# Tuning a minibinder, swap by swap

Our target is Biofilm stress and motility protein A, from Enterobacterales.

Target sequence: MCRLLTLLFILLTAGCSQLETRPEPPPPPTSRAQEVTRAQSQSLSQSRLGTVSVSEHGSPDDAERAIAAKANAAGAAYYYIQLVSETVMPGLWYSSAILYGPLTTASPQQ

Starting binder: SPDYEGMMEALVEEFEALLEQLREHGSEEALGMAARGQRPMNDMQAKFADFMEEYRQALGRDPAVVRELSRLLEEKLGFMQENIDNIKAFLANN

The predicted pose of the binder on its target:
Amino acid sequence: MCRLLTLLFILLTAGCSQLETRPEPPPPPTSRAQEVTRAQSQSLSQSRLGTVSVSEHGSPDDAERAIAAKANAAGAAYYYIQLVSETVMPGLWYSSAILYGPLTTASPQQ
Amino acid sequence: SPDYEGMMEALVEEFEALLEQLREHGSEEALGMAARGQRPMNDMQAKFADFMEEYRQALGRDPAVVRELSRLLEEKLGFMQENIDNIKAFLANN
């Protein structure tokens, strides 16, 4: 009994540590806004510019392309797509994304 | 701070009630709306729960992160409300 509880506790602790999203560096900057993962977006939290959303007819890819266009028009370096979802309306797809500027380093002065 | 979980629970309850009204309406369009709406509602709840966990962890630690997560949570509430409004408009006209 006690050994099973100890093993379960270790597994839960290790699982929580490994299941938590750890920040990752974004890809090198380019002249266009780049899609990033959730882990990469966490390294960019101090560079947040705002959010954009779209509703696009067609496919989820159409909604994502419209997001990328808005990110570029806003001059963002990166964007994280937080949602791509069909709607109750036939053929209409909703997407929203967070926009980021270039990576900044954490420091006492920032 | 806003009760984001309470707000989402209320919207989910309303959304589920509207899906049932669409099924009772029974037209091809109404049944199509009900079928299309179920998965986005479930996916939205799951994503909302994930951001709520991060929001709770950021409270009292990082005000900029709290503001960002509040906007994300509010946008998900807005998605739910938009779909609710679309269903209500359909039922009012049909």

Every structure and binding effect we discuss is computed, not measured.

## 1. M33->Y and N83->L

We begin with M33->Y and N83->L. Both original binder residues rest on the target's V88, and N83 also hydrogen-bonds to its backbone. On this prediction, the pair would bind far more weakly than the parent sequence, our best design so far, so we leave both behind. No reliable pose emerges. Leucine's side chain cannot make that hydrogen bond, though the bulkier tyrosine may also matter.

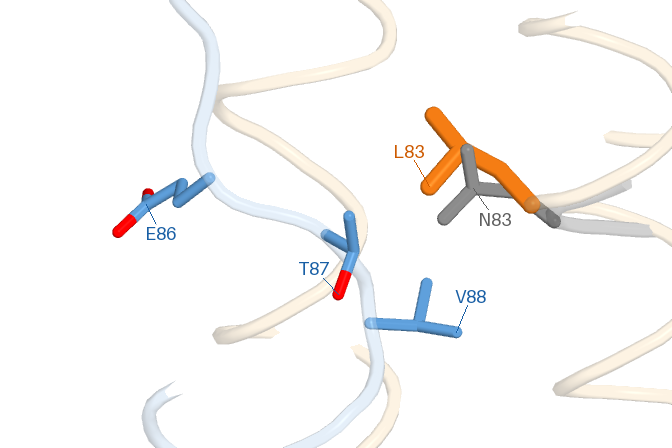
N83->L laid onto the parent's pose near target E86, T87 and V88, with the old side chain gray, the new orange and target residues blue. The close-ups each come from a single predicted structure, whose polar contacts are dashed; the text follows the consensus of the predictions, so the two can differ.

## 2. L72->M

Next, L72->M replaces a leucine lying against the target's Q82. Mutant versus parent sequence: predicted binding is about equivalent, and leucine stays. Methionine leans on the target's Y80 instead, perhaps trading one modest contact for another.

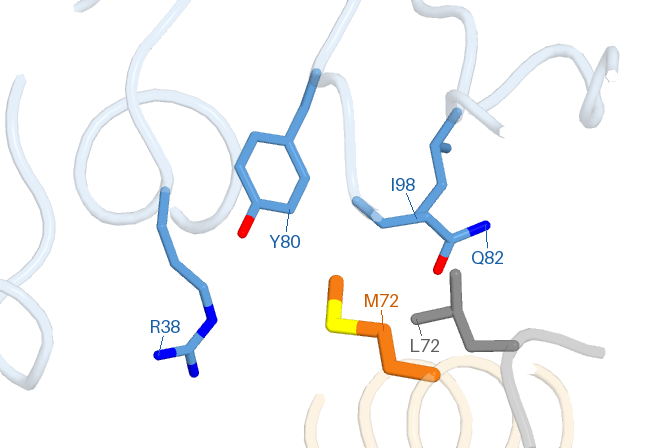
L72->M beside target R38, Y80, Q82 and I98.

## 3. F51->R

The binder's F51 also meets the target's Q82. F51->R likely disfavors complex formation, so we drop it. The mutant cannot be placed with confidence, but a charged side chain may suit this spot less than a nonpolar one.

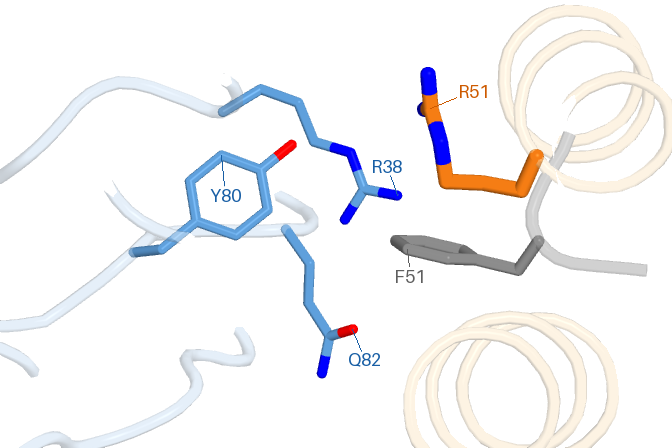
F51->R near target R38, Y80 and Q82.

## 4. F51->Y and I87->L

Now take F51->Y, facing the target's Q82, with I87->L, facing its V88. Carrying both, the binder is predicted to bind worse than the parent sequence, which stands. With no trustworthy pose, we cannot tell whether the added hydroxyl or the shifted branch is responsible.

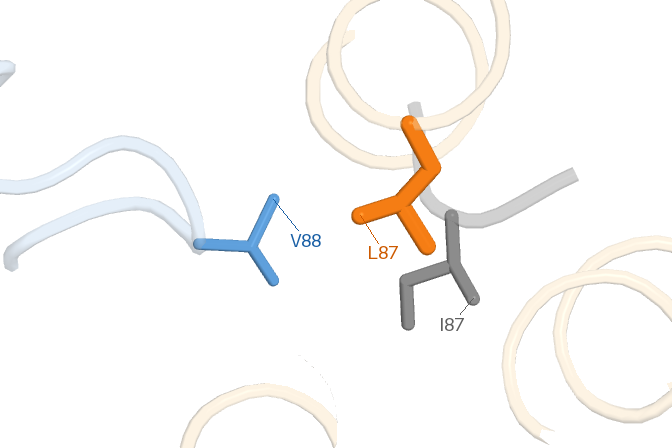
I87->L next to target V88.

## 5. F79->Q and N83->Q

Here F79->Q removes a ring touching the target's L83, S85 and Y94, while N83->Q lengthens the amide bonded to its V88 backbone. If these swaps are made, binding is likely to be much poorer, so neither stays. The geometry is uncertain; lost nonpolar packing and a misplaced amide are both plausible causes.

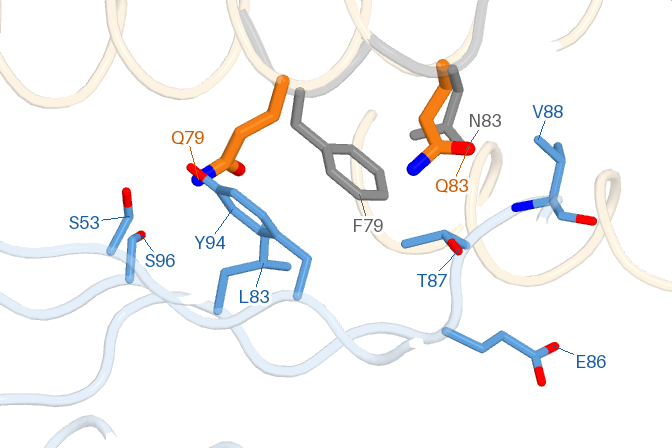
F79->Q and N83->Q laid onto the parent's pose, around target L83, V88 and Y94.

## 6. R36->G and D62->T

R36->G removes an arginine that lies along the target's V88, M89 and P90 and bonds to the V88 backbone. D62->T alters a binder loop residue with no lasting target contact. For this binder, the pair is predicted to hinder binding, and we discard it. No dependable pose results, but losing the arginine's grip seems the likelier cause.

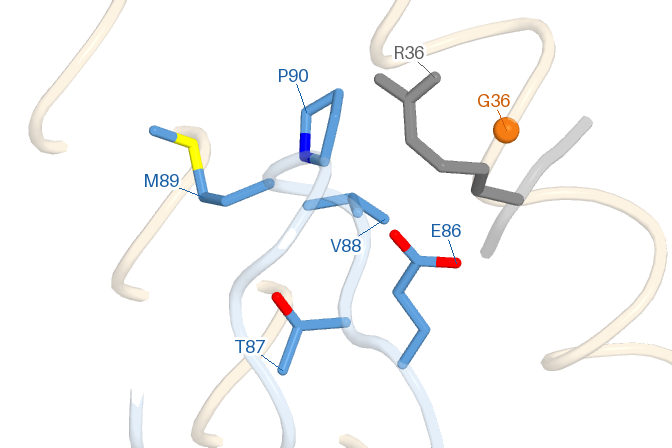
R36->G along target residues E86 to P90.

## 7. D62->S and F79->Q

D62->S changes that same loop position, and F79->Q again takes the ring off the target's L83, S85 and Y94. On this prediction, binding would be far weaker, so the parent sequence stays. The pose is unresolved, but both mutants containing F79->Q fare badly, suggesting that this position needs nonpolar character.

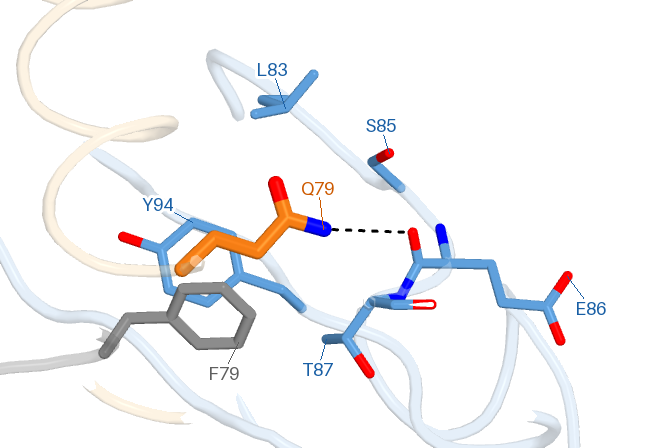
F79->Q near target L83, S85 and Y94.

## 8. R36->L and N86->Y

R36->L replaces the arginine on the target's V88 loop, and N86->Y replaces an asparagine against its M89. Set against the parent sequence, modelled binding is weaker, and we keep neither. Again the placement is unclear. Leucine, like glycine, lacks arginine's hydrogen-bonding group, although the tyrosine could share the blame.

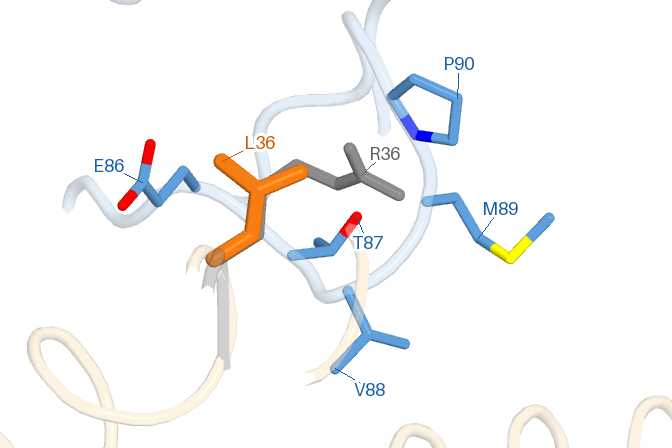
R36->L laid onto the parent's pose, by target residues E86 to P90.

## 9. K47->V

Consider K47->V, in the binder's second helix, where lysine only grazes the target's Q82. This swap likely favors complex formation by a wide margin, and the mutant becomes our parent sequence.

Valine settles on the target's L83 and the pose shifts. The binder's M44 now meets the target's Y94, while binder E75 and K76 hydrogen-bond to target S53 and Y94, respectively. A compact nonpolar side chain probably suits the leucine and lets the helices seat better on the target's strands.

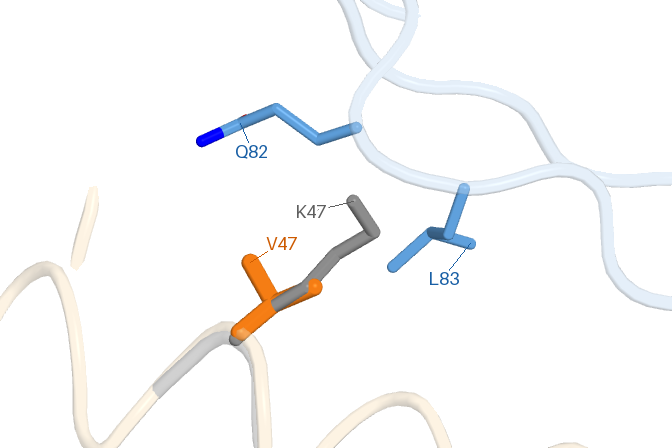
K47->V by target Q82 and L83, with the old binder laid onto the new pose.

## 10. L72->D

In this pose, L72->D replaces a leucine resting on the target's T51. Carrying it, the binder is expected to bind better than the parent sequence, so we adopt it. Aspartate still touches T51, hydrogen-bonds to it and forms a salt bridge with the target's R48, which plausibly explains the gain. Nearby, binder E75 replaces K76 in bonding to target Y94, and binder D43 reaches target L83.

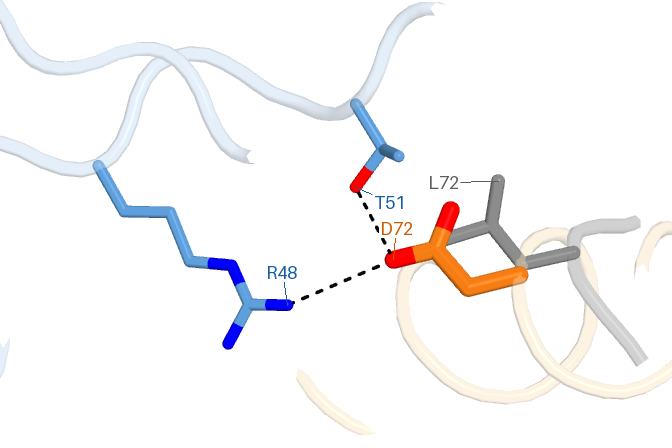
L72->D with target R48 and T51.

## 11. G37->V and D43->A

G37->V enlarges a glycine that just brushes the target's V88, and D43->A trims an aspartate on its L83. If both are made, binding is likely to be far poorer, and we pass on them. Valine now presses on V88, but the binder's F15, M33 and R36 stop packing there, and alanine hardly reaches L83. Crowding is a reasonable guess, though losing the aspartate may also count.

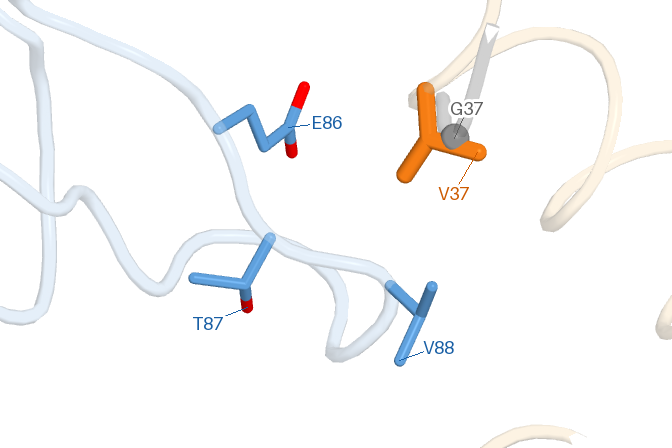
G37->V beside target E86, T87 and V88.

## 12. F15->M

F15->M changes a ring that reaches from the binder's first helix to the target's V88. For this binder, the swap is computed to be roughly binding-neutral, so phenylalanine remains. Methionine scarcely meets V88, while binder K76 gains a hydrogen bond to target S96. Perhaps these changes offset each other.

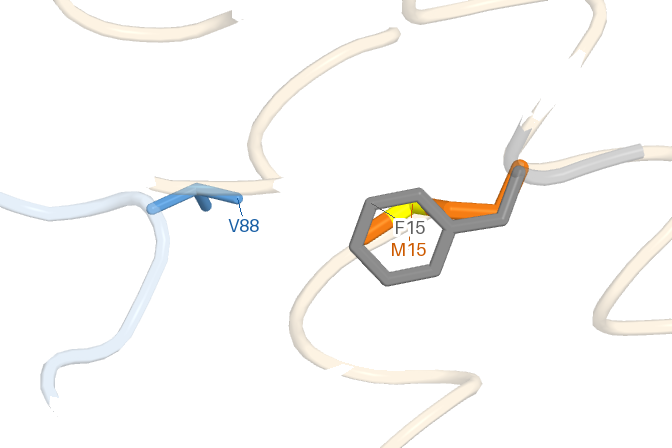
F15->M near target V88.

## 13. R36->L and N83->M

R36->L and N83->M each replace a side chain hydrogen-bonded to the target's V88 backbone. On this prediction, they would make binding weaker, so neither goes forward. Leucine still touches the target's E86 and P90, and methionine its T87 and V88, but the backbone bonds are gone. Packing alone apparently cannot replace them.

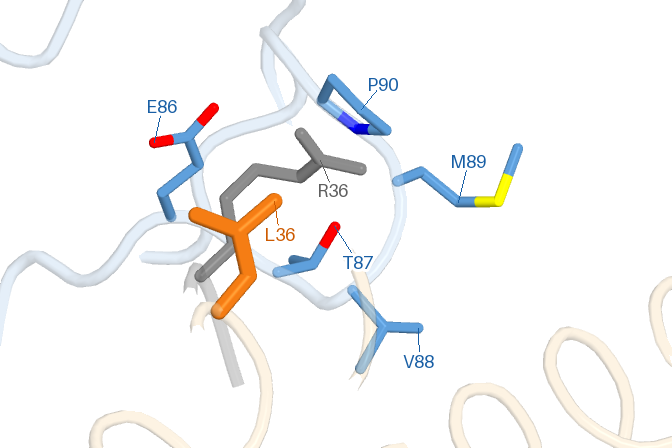
R36->L alongside target residues E86 to P90.

## 14. M33->A

M33->A shortens a methionine lying on the target's V88. Alanine versus the parent sequence: weaker predicted binding, so methionine stays. Alanine nearly loses touch with V88, and binder F15 comes away too. Binder M44 also leaves target Y94, and binder D72 loses its bond to target T51. Methionine's reach may steady the wider interface.

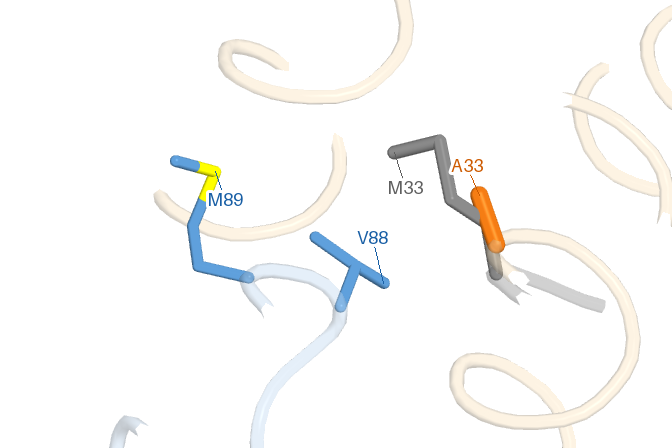
M33->A by target V88 and M89.

## 15. P40->F and V65->L

P40->F replaces a proline skimming the target's S85 and E86, and V65->L a valine with no consistent contact. Together they likely favor complex formation, and both join the parent sequence.

Phenylalanine lies against the target's T87 and Y94, while leucine just reaches its R48. Binder D43 and K76 gain hydrogen bonds to target S85 and S96, although D72 loses its salt bridge and its bond to target T51. The ring may fill spare room, and removing proline may help the helix, but neither swap is tested alone.

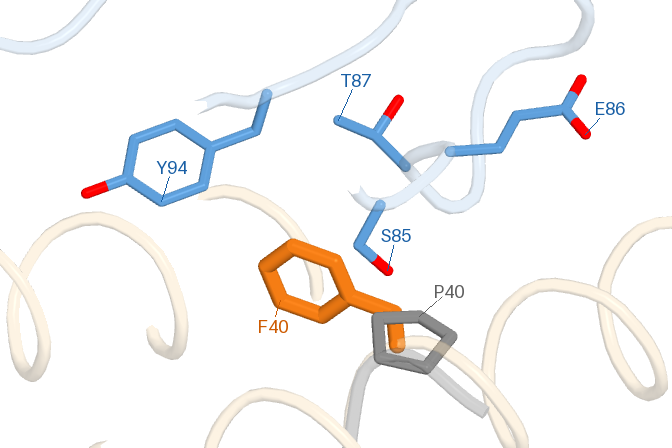
P40->F among target S85, E86, T87 and Y94.

## 16. K76->T and N83->W

K76->T shortens a lysine bonded to the target's Q82 and S96, and N83->W replaces the amide on its V88 backbone. Carrying these, the binder is predicted to bind worse than the parent sequence, which we retain. Threonine makes no lasting contact, while tryptophan spreads over the target's T87, V88, M89 and L92. That broader surface seemingly fails to repay the lost hydrogen bonds.

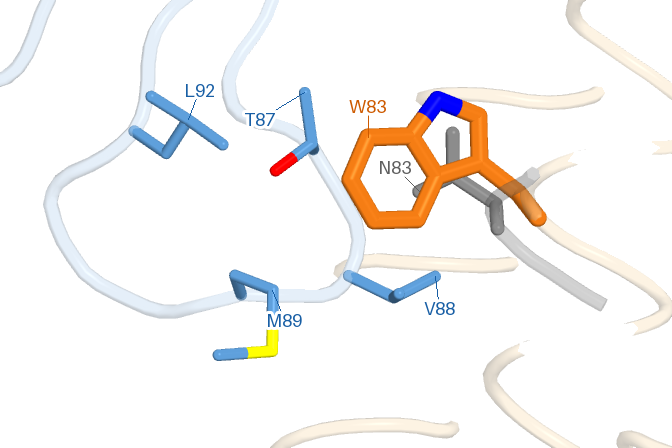
N83->W with target T87, V88, M89 and L92.

## 17. F51->V and F79->M

F51->V removes a ring from the target's Q82 and I98, and F79->M removes one from its Y94. If we make both swaps, binding is likely to be better, so we carry them forward. Valine only grazes Q82, methionine keeps the Y94 contact, and binder F40 extends to target S85. The contacts don't clearly explain the gain; slimmer nonpolar side chains may simply fit more easily.

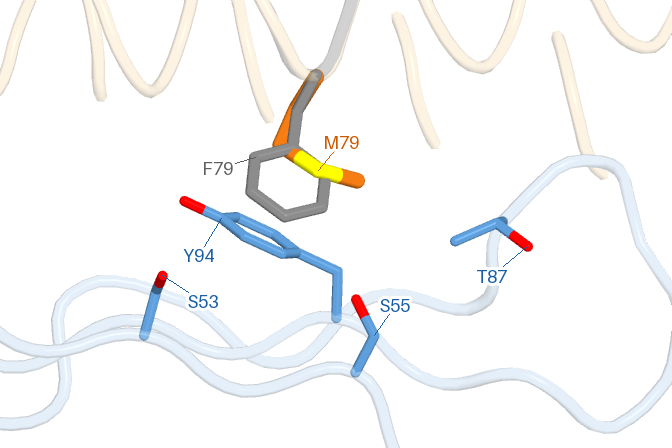
F79->M near target S53, S55, T87 and Y94.

## 18. L69->F

L69->F enlarges a leucine in faint contact with the target's R48. For this binder, the swap is predicted to be about neutral for binding, and leucine stays. The ring rests on R48 as binder L65 leaves it, probably an even exchange.

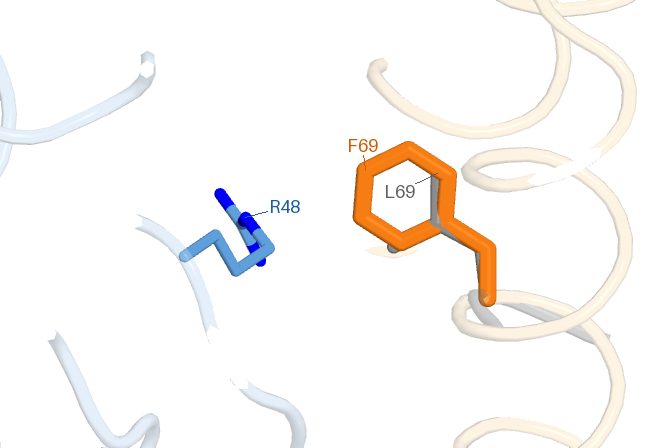
L69->F beside target R48.

## What this target wants

Our best design carries P40->F, K47->V, F51->V, V65->L, L72->D and F79->M. Its modelled interface is confident, and its predicted binding is far better than the starting binder's.

Final binder: SPDYEGMMEALVEEFEALLEQLREHGSEEALGMAARGQRFMNDMQAVFADVMEEYRQALGRDPALVRELSRDLEEKLGMMQENIDNIKAFLANN

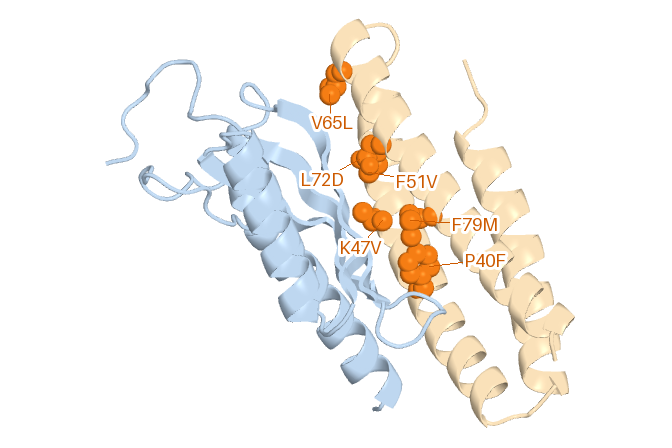
The whole final complex, with the target pale blue, the binder pale orange and side chains that differ from the start as orange spheres.

So what do the predictions favor? Around the target's V88, they favor nonpolar packing from binder M33, F15 and I87, with methionine tolerated at 15. They also favor keeping R36 and N83 to hydrogen-bond to that loop's backbone, though this evidence comes from paired swaps.

Across the target's strands, they favor valine at binder position 47, against target L83. Paired swaps also support an aromatic ring at 40 and methionine at 79, both on target Y94, and a small nonpolar residue at 51. Polar partners complete this face: binder D43, D72, E75 and K76 supply hydrogen bonds, while binder D50 pairs with target R38, and binder E54 and E68 with target R48.

The predictions argue against shrinking binder M33 to alanine or placing a positive charge at 47 or 51. Less directly, they discourage glutamine at 79, bulk at 37, and trading the backbone hydrogen bonds for nonpolar surface.